Biochemist: This site on bacterial dihydrofolate reductase mixes greasy patches with polar loops and charged side chains. How does a small helical binder cover the first without leaving the others short of partners?

The target: MPEVVIIAAVAKNRVIGKDNQLIWNIPEDMAHFKALTAGHTVIMGRKTWESLPPRFRPLPGRRNIVISRQAEYPVPGAELADSLDHALTLAASTATVFIIGGEQIYRQAMPLADRLEITEVDLEPEGDAWFPEIHAIDWQIAQKNTPSSQSGTGFSFLSYRRQR

The starting 87-residue minibinder: MSLTRDEFDDLYVAFHKMLRRAKASKARFKKMDEVYDSGDAEALIDLFEEENKEEKKKHPGDLAYDSYENYVKYYRNKLEERKRKAQ

Folding the sequences together gives this model.
């Protein structure tokens, strides 16, 4: 079975978006995301797939798996799965998979995840999509990095490992 | 020196997100694509800044356009820093 990693940018109040869009733009986080996911399999919901610009859909240099209940939903250059379990079966021979959103996919993946790679964003914006609560009983912070923000929005990179 | 390919692509992705949030016309997306295809980083930064400035006027309470403004400043500073080092 692959190692399941959730990667997400999450505000202090757990908001991850509004109207199917990110509320912040952090260049350092974009670079971080690309560095961690490059060469790996990424699993996403249909709405996250649709949020990608057409010229960068699928995400370059990564195996893209898109979850949709629509049996013939077109995903040119990617693979379609009808569930998270189906997506993980498609990726069974892969060492590591990254769950990249959205809200419903994060919620479904949380019980299955081995690691969390969280960018904690120093904002408390209004939103309509939330990341699941990270319970300290279940999750241990293995690493925390707080780079200087050059874009004006503060953030930290937090790596979590599942408590055993 | 210009932006790297990765930085140029990241700039495009952010610009695309802004236009999507703005529910921009197909013509505005086409203009962005034309400038991106030219490979001119300064031109893409300039267009992004111009487009975001107009959307910010239309949406004074929407902090996302402040975030895009900061994103534009970030890449303009990188470009200017690299120009100085190449001089």
């Amino acid at each position: 079975m692959p190692e399941v990693v959730i990667i997400a940018a999450v505000a202090k109040n757990r908001v991850i978006g509004k109207d199917n869009q990110l509320i912040w733009n952090i260049p350092e986080d974009m670079a971080h995301f690309k560095a961690l996911t490059a060469g790996h399999t990424v699993i996403m919901g249909r709405k996250t797939w649709e949020s990608l610009p057409p010229r960068f859909r699928p995400l370059p240099g990564r195996r893209n798996i898109v979850i949709s209940r629509q049996a013939e939903y077109p995903v040119p250059g990617a693979e379609l799965a009808d569930s998270l379990d189906h997506a993980l079966t498609l990726a069974a021979s892969t060492a590591t998979v990254f769950i990249i959103g959205g809200e419903q996919i994060y919620r479904q993946a949380m019980p299955l995840a081995d690691r969390l790679e969280i960018t904690e964003v120093d904002l408390e914006p209004e939103g309509d999509a939330w990341f699941p609560e990270i319970h300290a009983i279940d999750w241990q912070i293995a690493q925390k990095n707080t780079p200087s923000s050059q874009s004006g929005t503060g953030f930290s990179f937090l790596s979590y490992r599942r408590q055993r | 020196m210009s932006l790297t390919r990765d930085e140029f692509d990241d700039l495009y992705v952010a610009f695309h997100k802004m236009l999507r949030r703005a529910k921009a016309s197909k013509a505005r997306f086409k203009k962005m694509d034309e400038v991106y295809d030219s490979g001119d980083a300064e031109a893409l930064i300039d267009l992004f800044e111009e487009e975001n400035k107009e959307e910010k006027k239309k949406h004074p309470g929407d902090l996302a356009y402040d975030s895009y403004e900061n994103y534009v400043k970030y890449y303009r500073n990188k470009l200017e820093e690299r120009k100085r080092k190449a001089q």

Structural biologist: The starting design sets helices 1 and 2 against target Met30, Lys34 and the Pro53 to Phe56 loop, and helix 4 against target Asn25 and Pro27. All structures and outcomes here are computed predictions, with no measurement of binding behind them.

Biochemist: Call the best design so far the reference, with each variant built on it and compared with it. What about the binder substitutions Asp6Gly + Tyr12Arg + Arg20Asp + Tyr71Arg?

Structural biologist: That variant ranks far lower, with no reliable binding geometry. In the reference, Asp6 pairs with target Lys34, Tyr12 hydrogen-bonds to target Arg55, Arg20 bonds to target Asn20's backbone, and Tyr71 rests on target Pro27. All four change charge, so blame cannot be assigned.

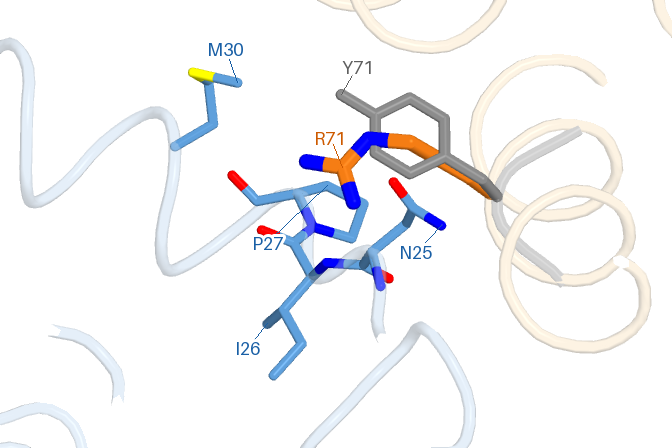
Tyr71Arg overlaid on the reference pose, with the old side chain gray, the new one orange, and target Asn25, Ile26, Pro27 and Met30 blue. Only one of the repeated predictions is pictured each time, with dashes for its possible hydrogen bonds; only those that persist from model to model count as bonds in the text.

Biochemist: And Asp6Ser + Asp9Ser + Tyr12Asn + Tyr75Arg?

Structural biologist: It underperforms badly in silico, and the model cannot place it confidently. Asp9 and Tyr12 normally lie against target Phe56, and Tyr75 against target Pro27. Smaller or charged replacements plausibly cover these nonpolar surfaces poorly.

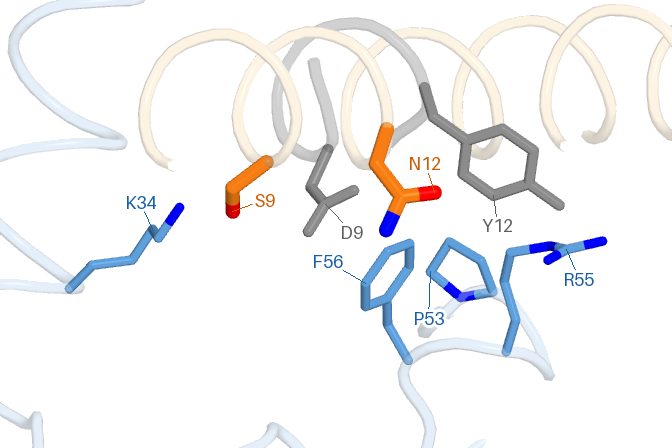
Tyr12Asn and Asp9Ser overlaid on the reference pose, near target Lys34, Pro53, Arg55 and Phe56.

Biochemist: What does Asp33Gln + Tyr74Leu do, in helices 2 and 4?

Structural biologist: It comes out behind in the prediction. Leu74 keeps the tyrosine's contacts with target Pro27 and Gln150, but neutral Gln33 only leans on target Arg55, where aspartate made a salt bridge. That lost pairing may be the cost.

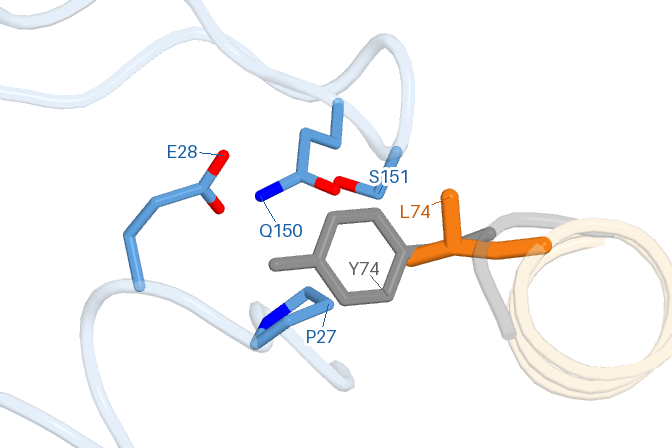
Tyr74Leu beside target Pro27, Glu28, Gln150 and Ser151.

Biochemist: How about Asp10Thr + Ala64Asp?

Structural biologist: This ranks lower. In helix 1, Thr10 still touches target Met30 but gives up the salt bridge to target Lys34. Position 64 only grazes the target either way, so I suspect the missing charge.

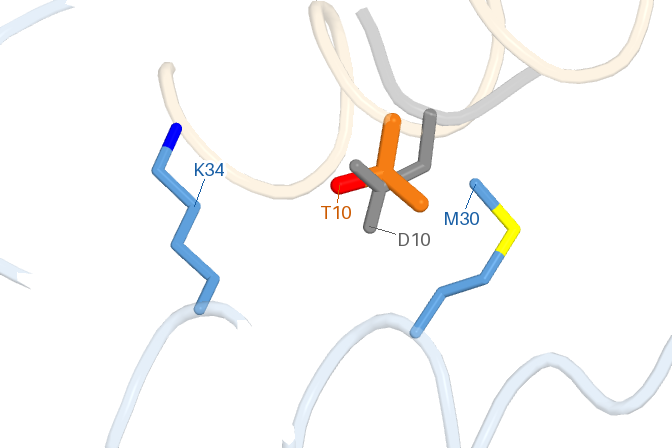
Asp10Thr with target Met30 and Lys34.

Biochemist: And Ala14Gly + Tyr68Phe?

Structural biologist: The pair outperforms the reference in silico and replaces it. Phe68 lies against target Asn25 as tyrosine did, suggesting the hydroxyl is dispensable, and position 14 has no stable contact before or after. Binder Val13 gains target Met30, but it does so in lower-ranked variants too, so the contacts leave this unexplained.

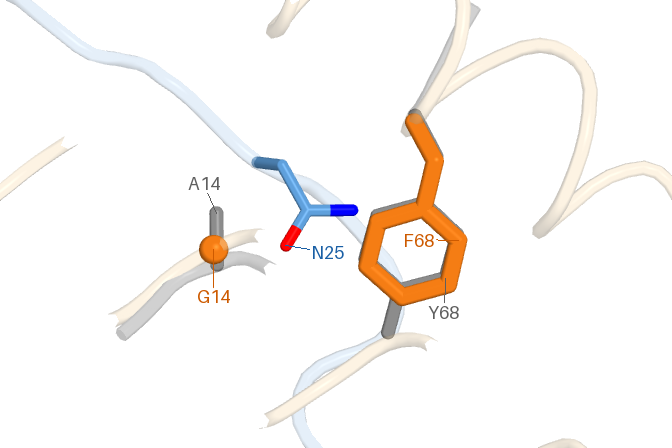
Tyr68Phe and Ala14Gly near target Asn25.

Biochemist: What comes of Lys17Ala + Tyr71Phe?

Structural biologist: The ranking is essentially unchanged, so the reference stays. Position 17 in helix 1 is marginal as either residue. Phe71 keeps target Asn25 and Pro27 and adds Met30, while binder Ser67 loses a hydrogen bond to target Asn25.

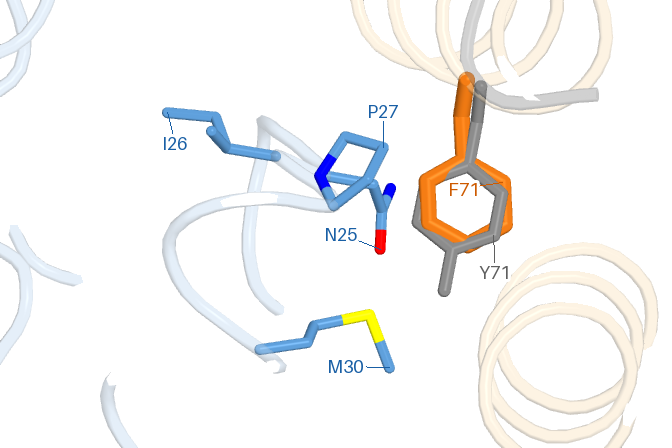
Tyr71Phe among target Asn25, Ile26, Pro27 and Met30.

Biochemist: Consider Tyr12Phe + Asp33Ser + Tyr36Leu + Ser67Leu.

Structural biologist: It falls far behind in the prediction, without a dependable pose. The first three original residues all meet target Arg55, while Ser67 hydrogen-bonds to target Asn25. The replacements remove hydroxyls and a carboxylate, probably leaving polar target groups unsatisfied.

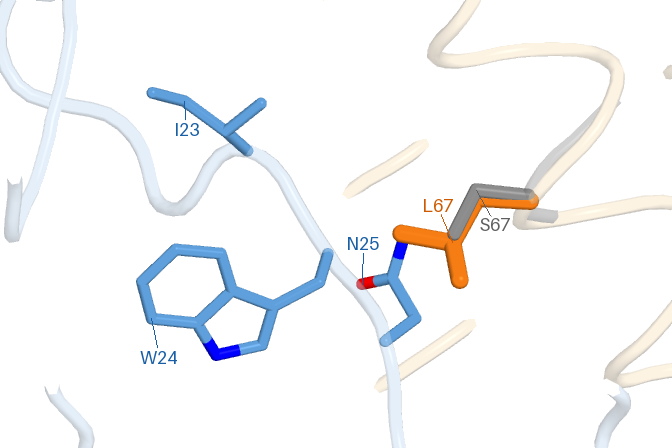
Ser67Leu overlaid on the reference pose, by target Ile23, Trp24 and Asn25.

Biochemist: And Val13Ala + Phe68Leu?

Structural biologist: That one underperforms in silico. Val13 sits among target Met30, Pro53 and Phe56, whereas alanine hardly reaches the first two. Leu68 still meets target Asn25, so an underfilled hydrophobic patch is the likelier cause.

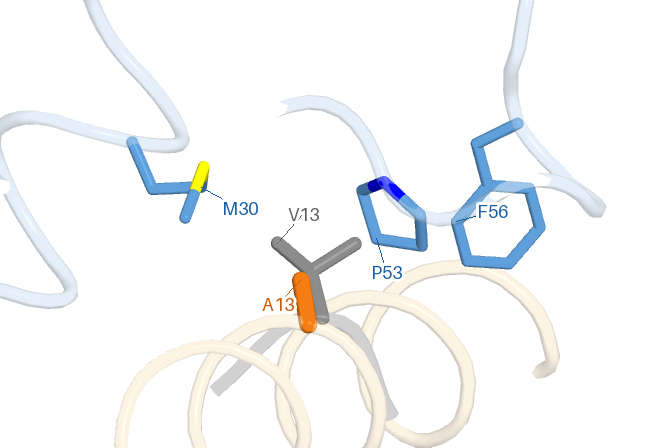
Val13Ala facing target Met30, Pro53 and Phe56.

Biochemist: How does Tyr74Trp + Tyr75Lys fare, in helix 4?

Structural biologist: It ranks much lower. Trp74 adds contact with target Ser151 and a hydrogen bond to target Gln150, but Lys75 abandons target Pro27, and binder Asp6 loses its salt bridge. The extra contacts apparently cannot compensate.

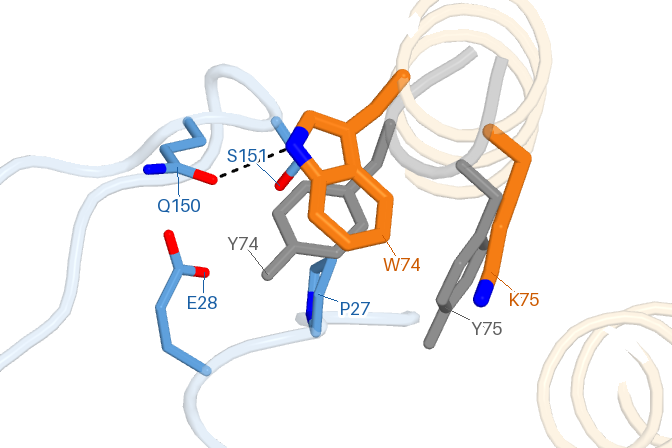
Tyr74Trp and Tyr75Lys near target Pro27, Glu28, Gln150 and Ser151.

Biochemist: What about Asp10Glu + Tyr12His?

Structural biologist: The prediction puts it far behind. Glu10 keeps the charge yet loses the salt bridge to target Lys34, so length seems to matter. His12 still lies against target Arg55 and Phe56, but without tyrosine's hydrogen bond.

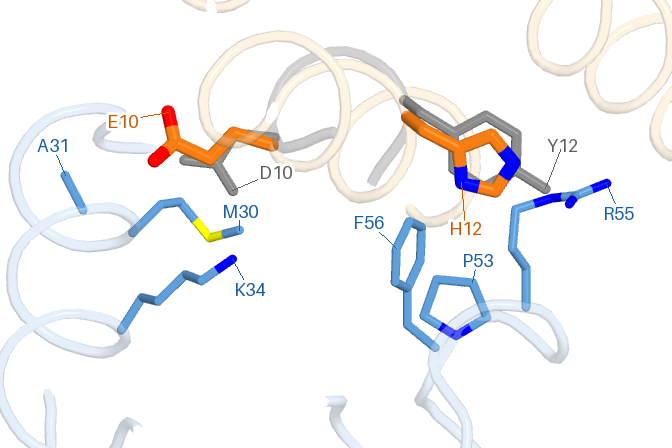
Tyr12His and Asp10Glu with target Met30, Lys34, Arg55 and Phe56.

Biochemist: And Asp6Gly + Asp9Trp, early in helix 1?

Structural biologist: This ranks far lower. Gly6 gives up both a salt bridge and a backbone hydrogen bond to target Lys34, and may loosen the helix. Trp9, for all its bulk, meets only target Phe56, as aspartate did.

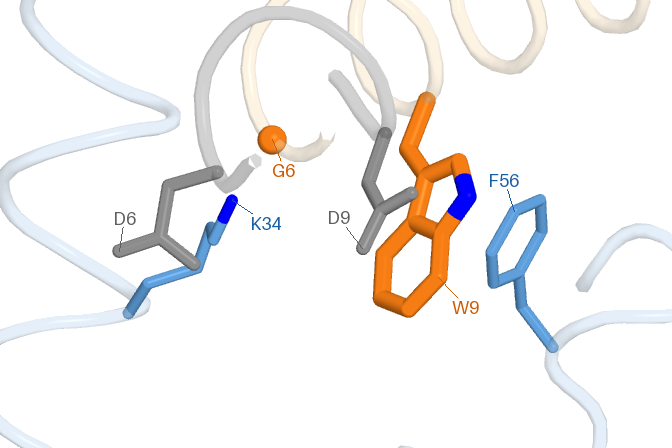
Asp9Trp and Asp6Gly beside target Lys34 and Phe56.

Biochemist: Take Asp10Glu + Tyr12Phe + Tyr36Asn + Tyr71His.

Structural biologist: In silico, it underperforms by a wide margin. Glu10 again misses target Lys34, Phe12 cannot hydrogen-bond to target Arg55, and Asn36 scarcely reaches that arginine. His71 gains a hydrogen bond to target Asn25, but weaker engagement of the two basic residues probably dominates.

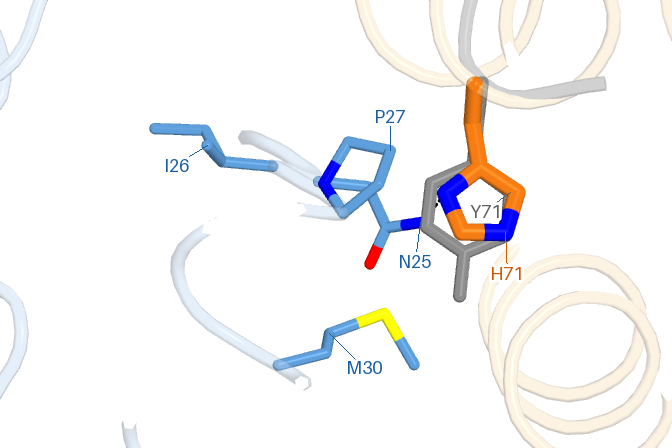
Tyr71His with target Asn25, Ile26, Pro27 and Met30.

Biochemist: What happens with Phe68Trp + Tyr71Trp?

Structural biologist: It comes out behind. Trp68 adds a hydrogen bond to target Asn25, and Trp71 spreads onto target Ile26 and Met30. These gains do not explain the result, though two large neighboring rings might strain helix 4.

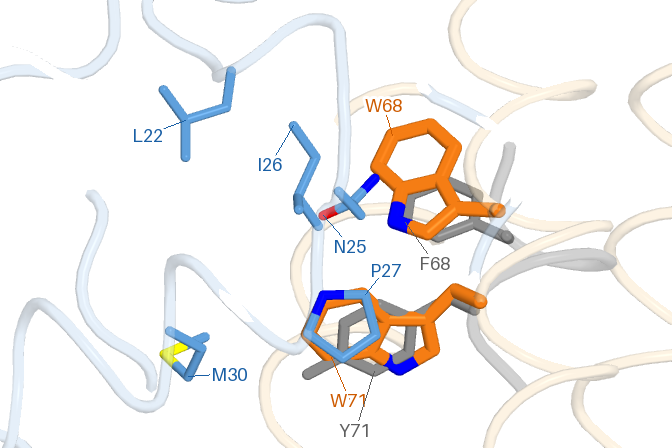
Tyr71Trp and Phe68Trp near target Leu22, Asn25, Pro27 and Met30.

Biochemist: And Lys17Asn + Arg21Leu + Ser67Asn + Tyr71Phe?

Structural biologist: This variant comes out ahead in the prediction and becomes the reference. Asn17 hydrogen-bonds to target Asn25, which lysine only brushed, and binder Gly14 bonds there through its backbone. Leu21 trades a hydrogen bond to target Gln21 for packing against it and Ile23. Asn67 keeps serine's bond to target Asn25's backbone, loses the side-chain one, and adds target Trp24 and Thr153. Phe71 reaches target Met30. Short amides and nonpolar groups seem to suit this mixed loop, but no single substitution can take credit.

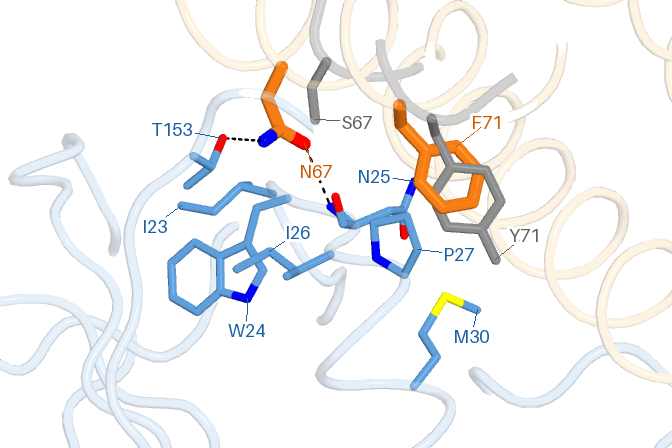
Tyr71Phe and Ser67Asn with target Trp24, Asn25, Pro27, Met30 and Thr153.

Biochemist: How about Val13Phe + Arg20Glu + Asn67Ser + Asn70Asp?

Structural biologist: It ranks about level and is not kept. Phe13 extends to target Pro53 and Leu59, while Glu20 loses arginine's hydrogen bonds to target Asn20 and Gln21, and Ser67 loses target Thr153. Position 70 stays peripheral. Gains and losses may cancel.

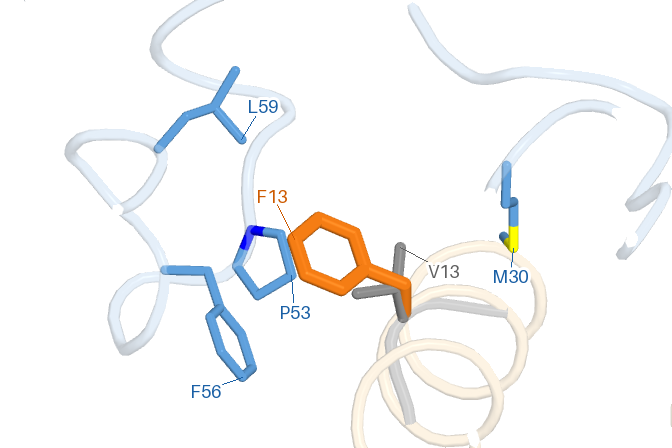
Val13Phe among target Met30, Pro53, Phe56 and Leu59.

Biochemist: And Tyr36Arg + Phe71Met?

Structural biologist: That ranks far lower. Arg36 puts positive charge beside target Arg55, and binder Tyr12 loses its hydrogen bond there. Met71 retains target Asn25 but loses the Pro27 and Met30 contacts that the ring made. Either substitution could be responsible.

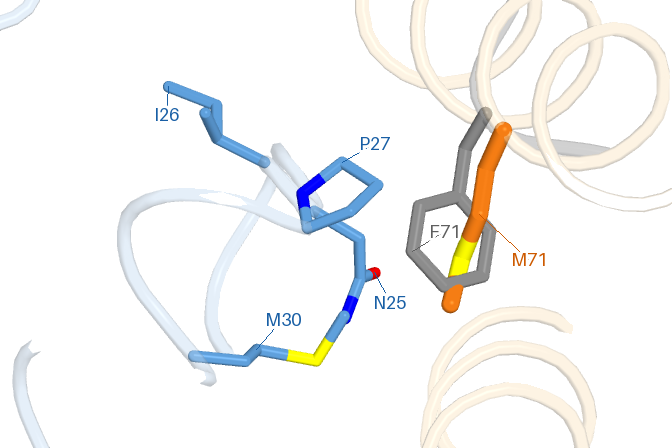
Phe71Met by target Asn25, Ile26, Pro27 and Met30.

Biochemist: What about Tyr36Arg + Tyr74Thr?

Structural biologist: The prediction is roughly a tie, so the reference stands. Arg36 again sits near target Arg55, while Thr74 keeps target Pro27 and Gln150 but drops Ser151. This points to Phe71Met in the previous variant, although a new salt bridge from binder Asp62 to target Lys18 could mask a penalty here.

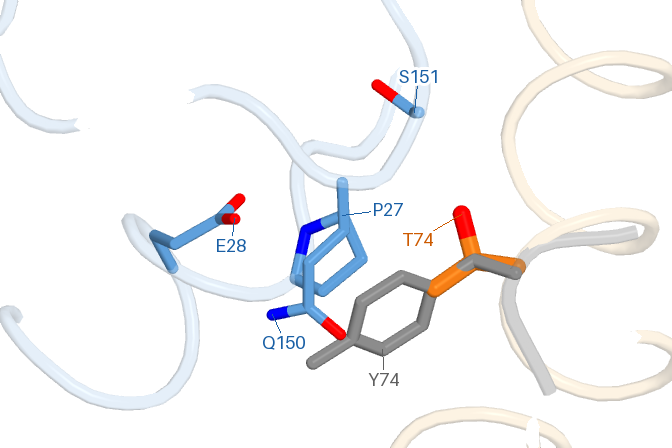
Tyr74Thr beside target Pro27, Glu28, Gln150 and Ser151.

Biochemist: And Val13Leu + Asp37Met?

Structural biologist: It performs much like the reference in silico and is not adopted. Leu13 adds target Pro53 to valine's contacts, while Met37 in helix 2 forfeits a salt bridge to target Arg55. Either that bridge is dispensable or better packing offsets it.

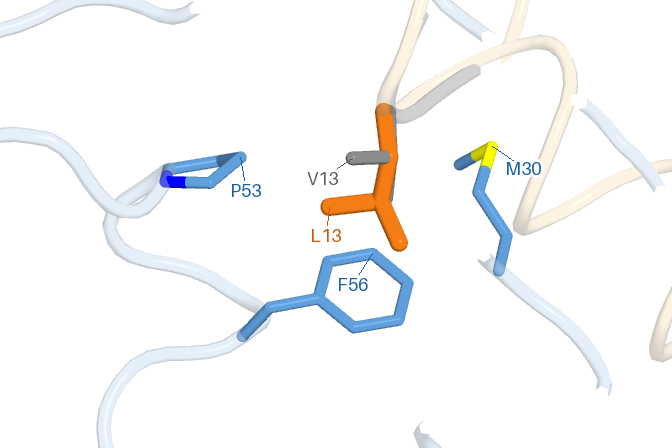
Val13Leu facing target Met30, Pro53 and Phe56.

Biochemist: Which design is best overall?

Structural biologist: The one carrying Ala14Gly + Lys17Asn + Arg21Leu + Ser67Asn + Tyr68Phe + Tyr71Phe. It ranks far higher than the start, with a confidently predicted interface.

Its sequence: MSLTRDEFDDLYVGFHNMLRLAKASKARFKKMDEVYDSGDAEALIDLFEEENKEEKKKHPGDLAYDNFENFVKYYRNKLEERKRKAQ

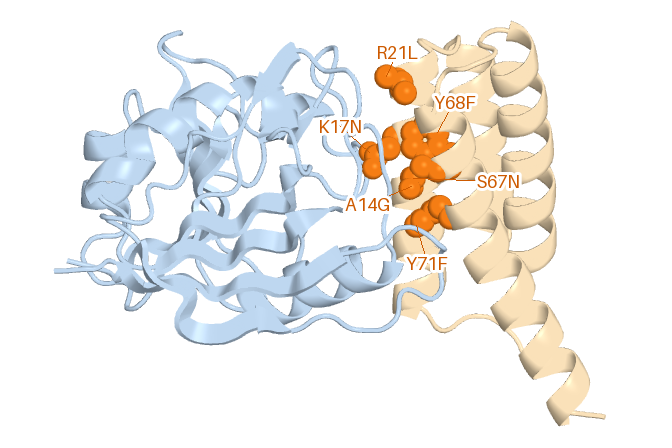
The final complex, with the target pale blue, the binder pale orange, and side chains that differ from the start as orange spheres.

Biochemist: So what does this target want from a binder?

Structural biologist: The predictions favor aspartates at binder positions 6 and 10 for target Lys34, and Tyr12 with Asp33 for target Arg55. They favor a hydrophobic side chain at least valine's size at 13, and rings at 71 and 75 over target Pro27. Around target Gln21 to Asn25, they prefer Asn17, Leu21, Asn67 and Phe68, with Gly14 nearby. Positions 36, 37 and 74 look more forgiving.

Since substitutions always come in groups, these assignments are inferences. On that evidence, avoid replacing Tyr12, neutralizing the acids facing target Lys34 or lengthening Asp10, putting positive charge at 75, and adding tryptophans merely to make more contact.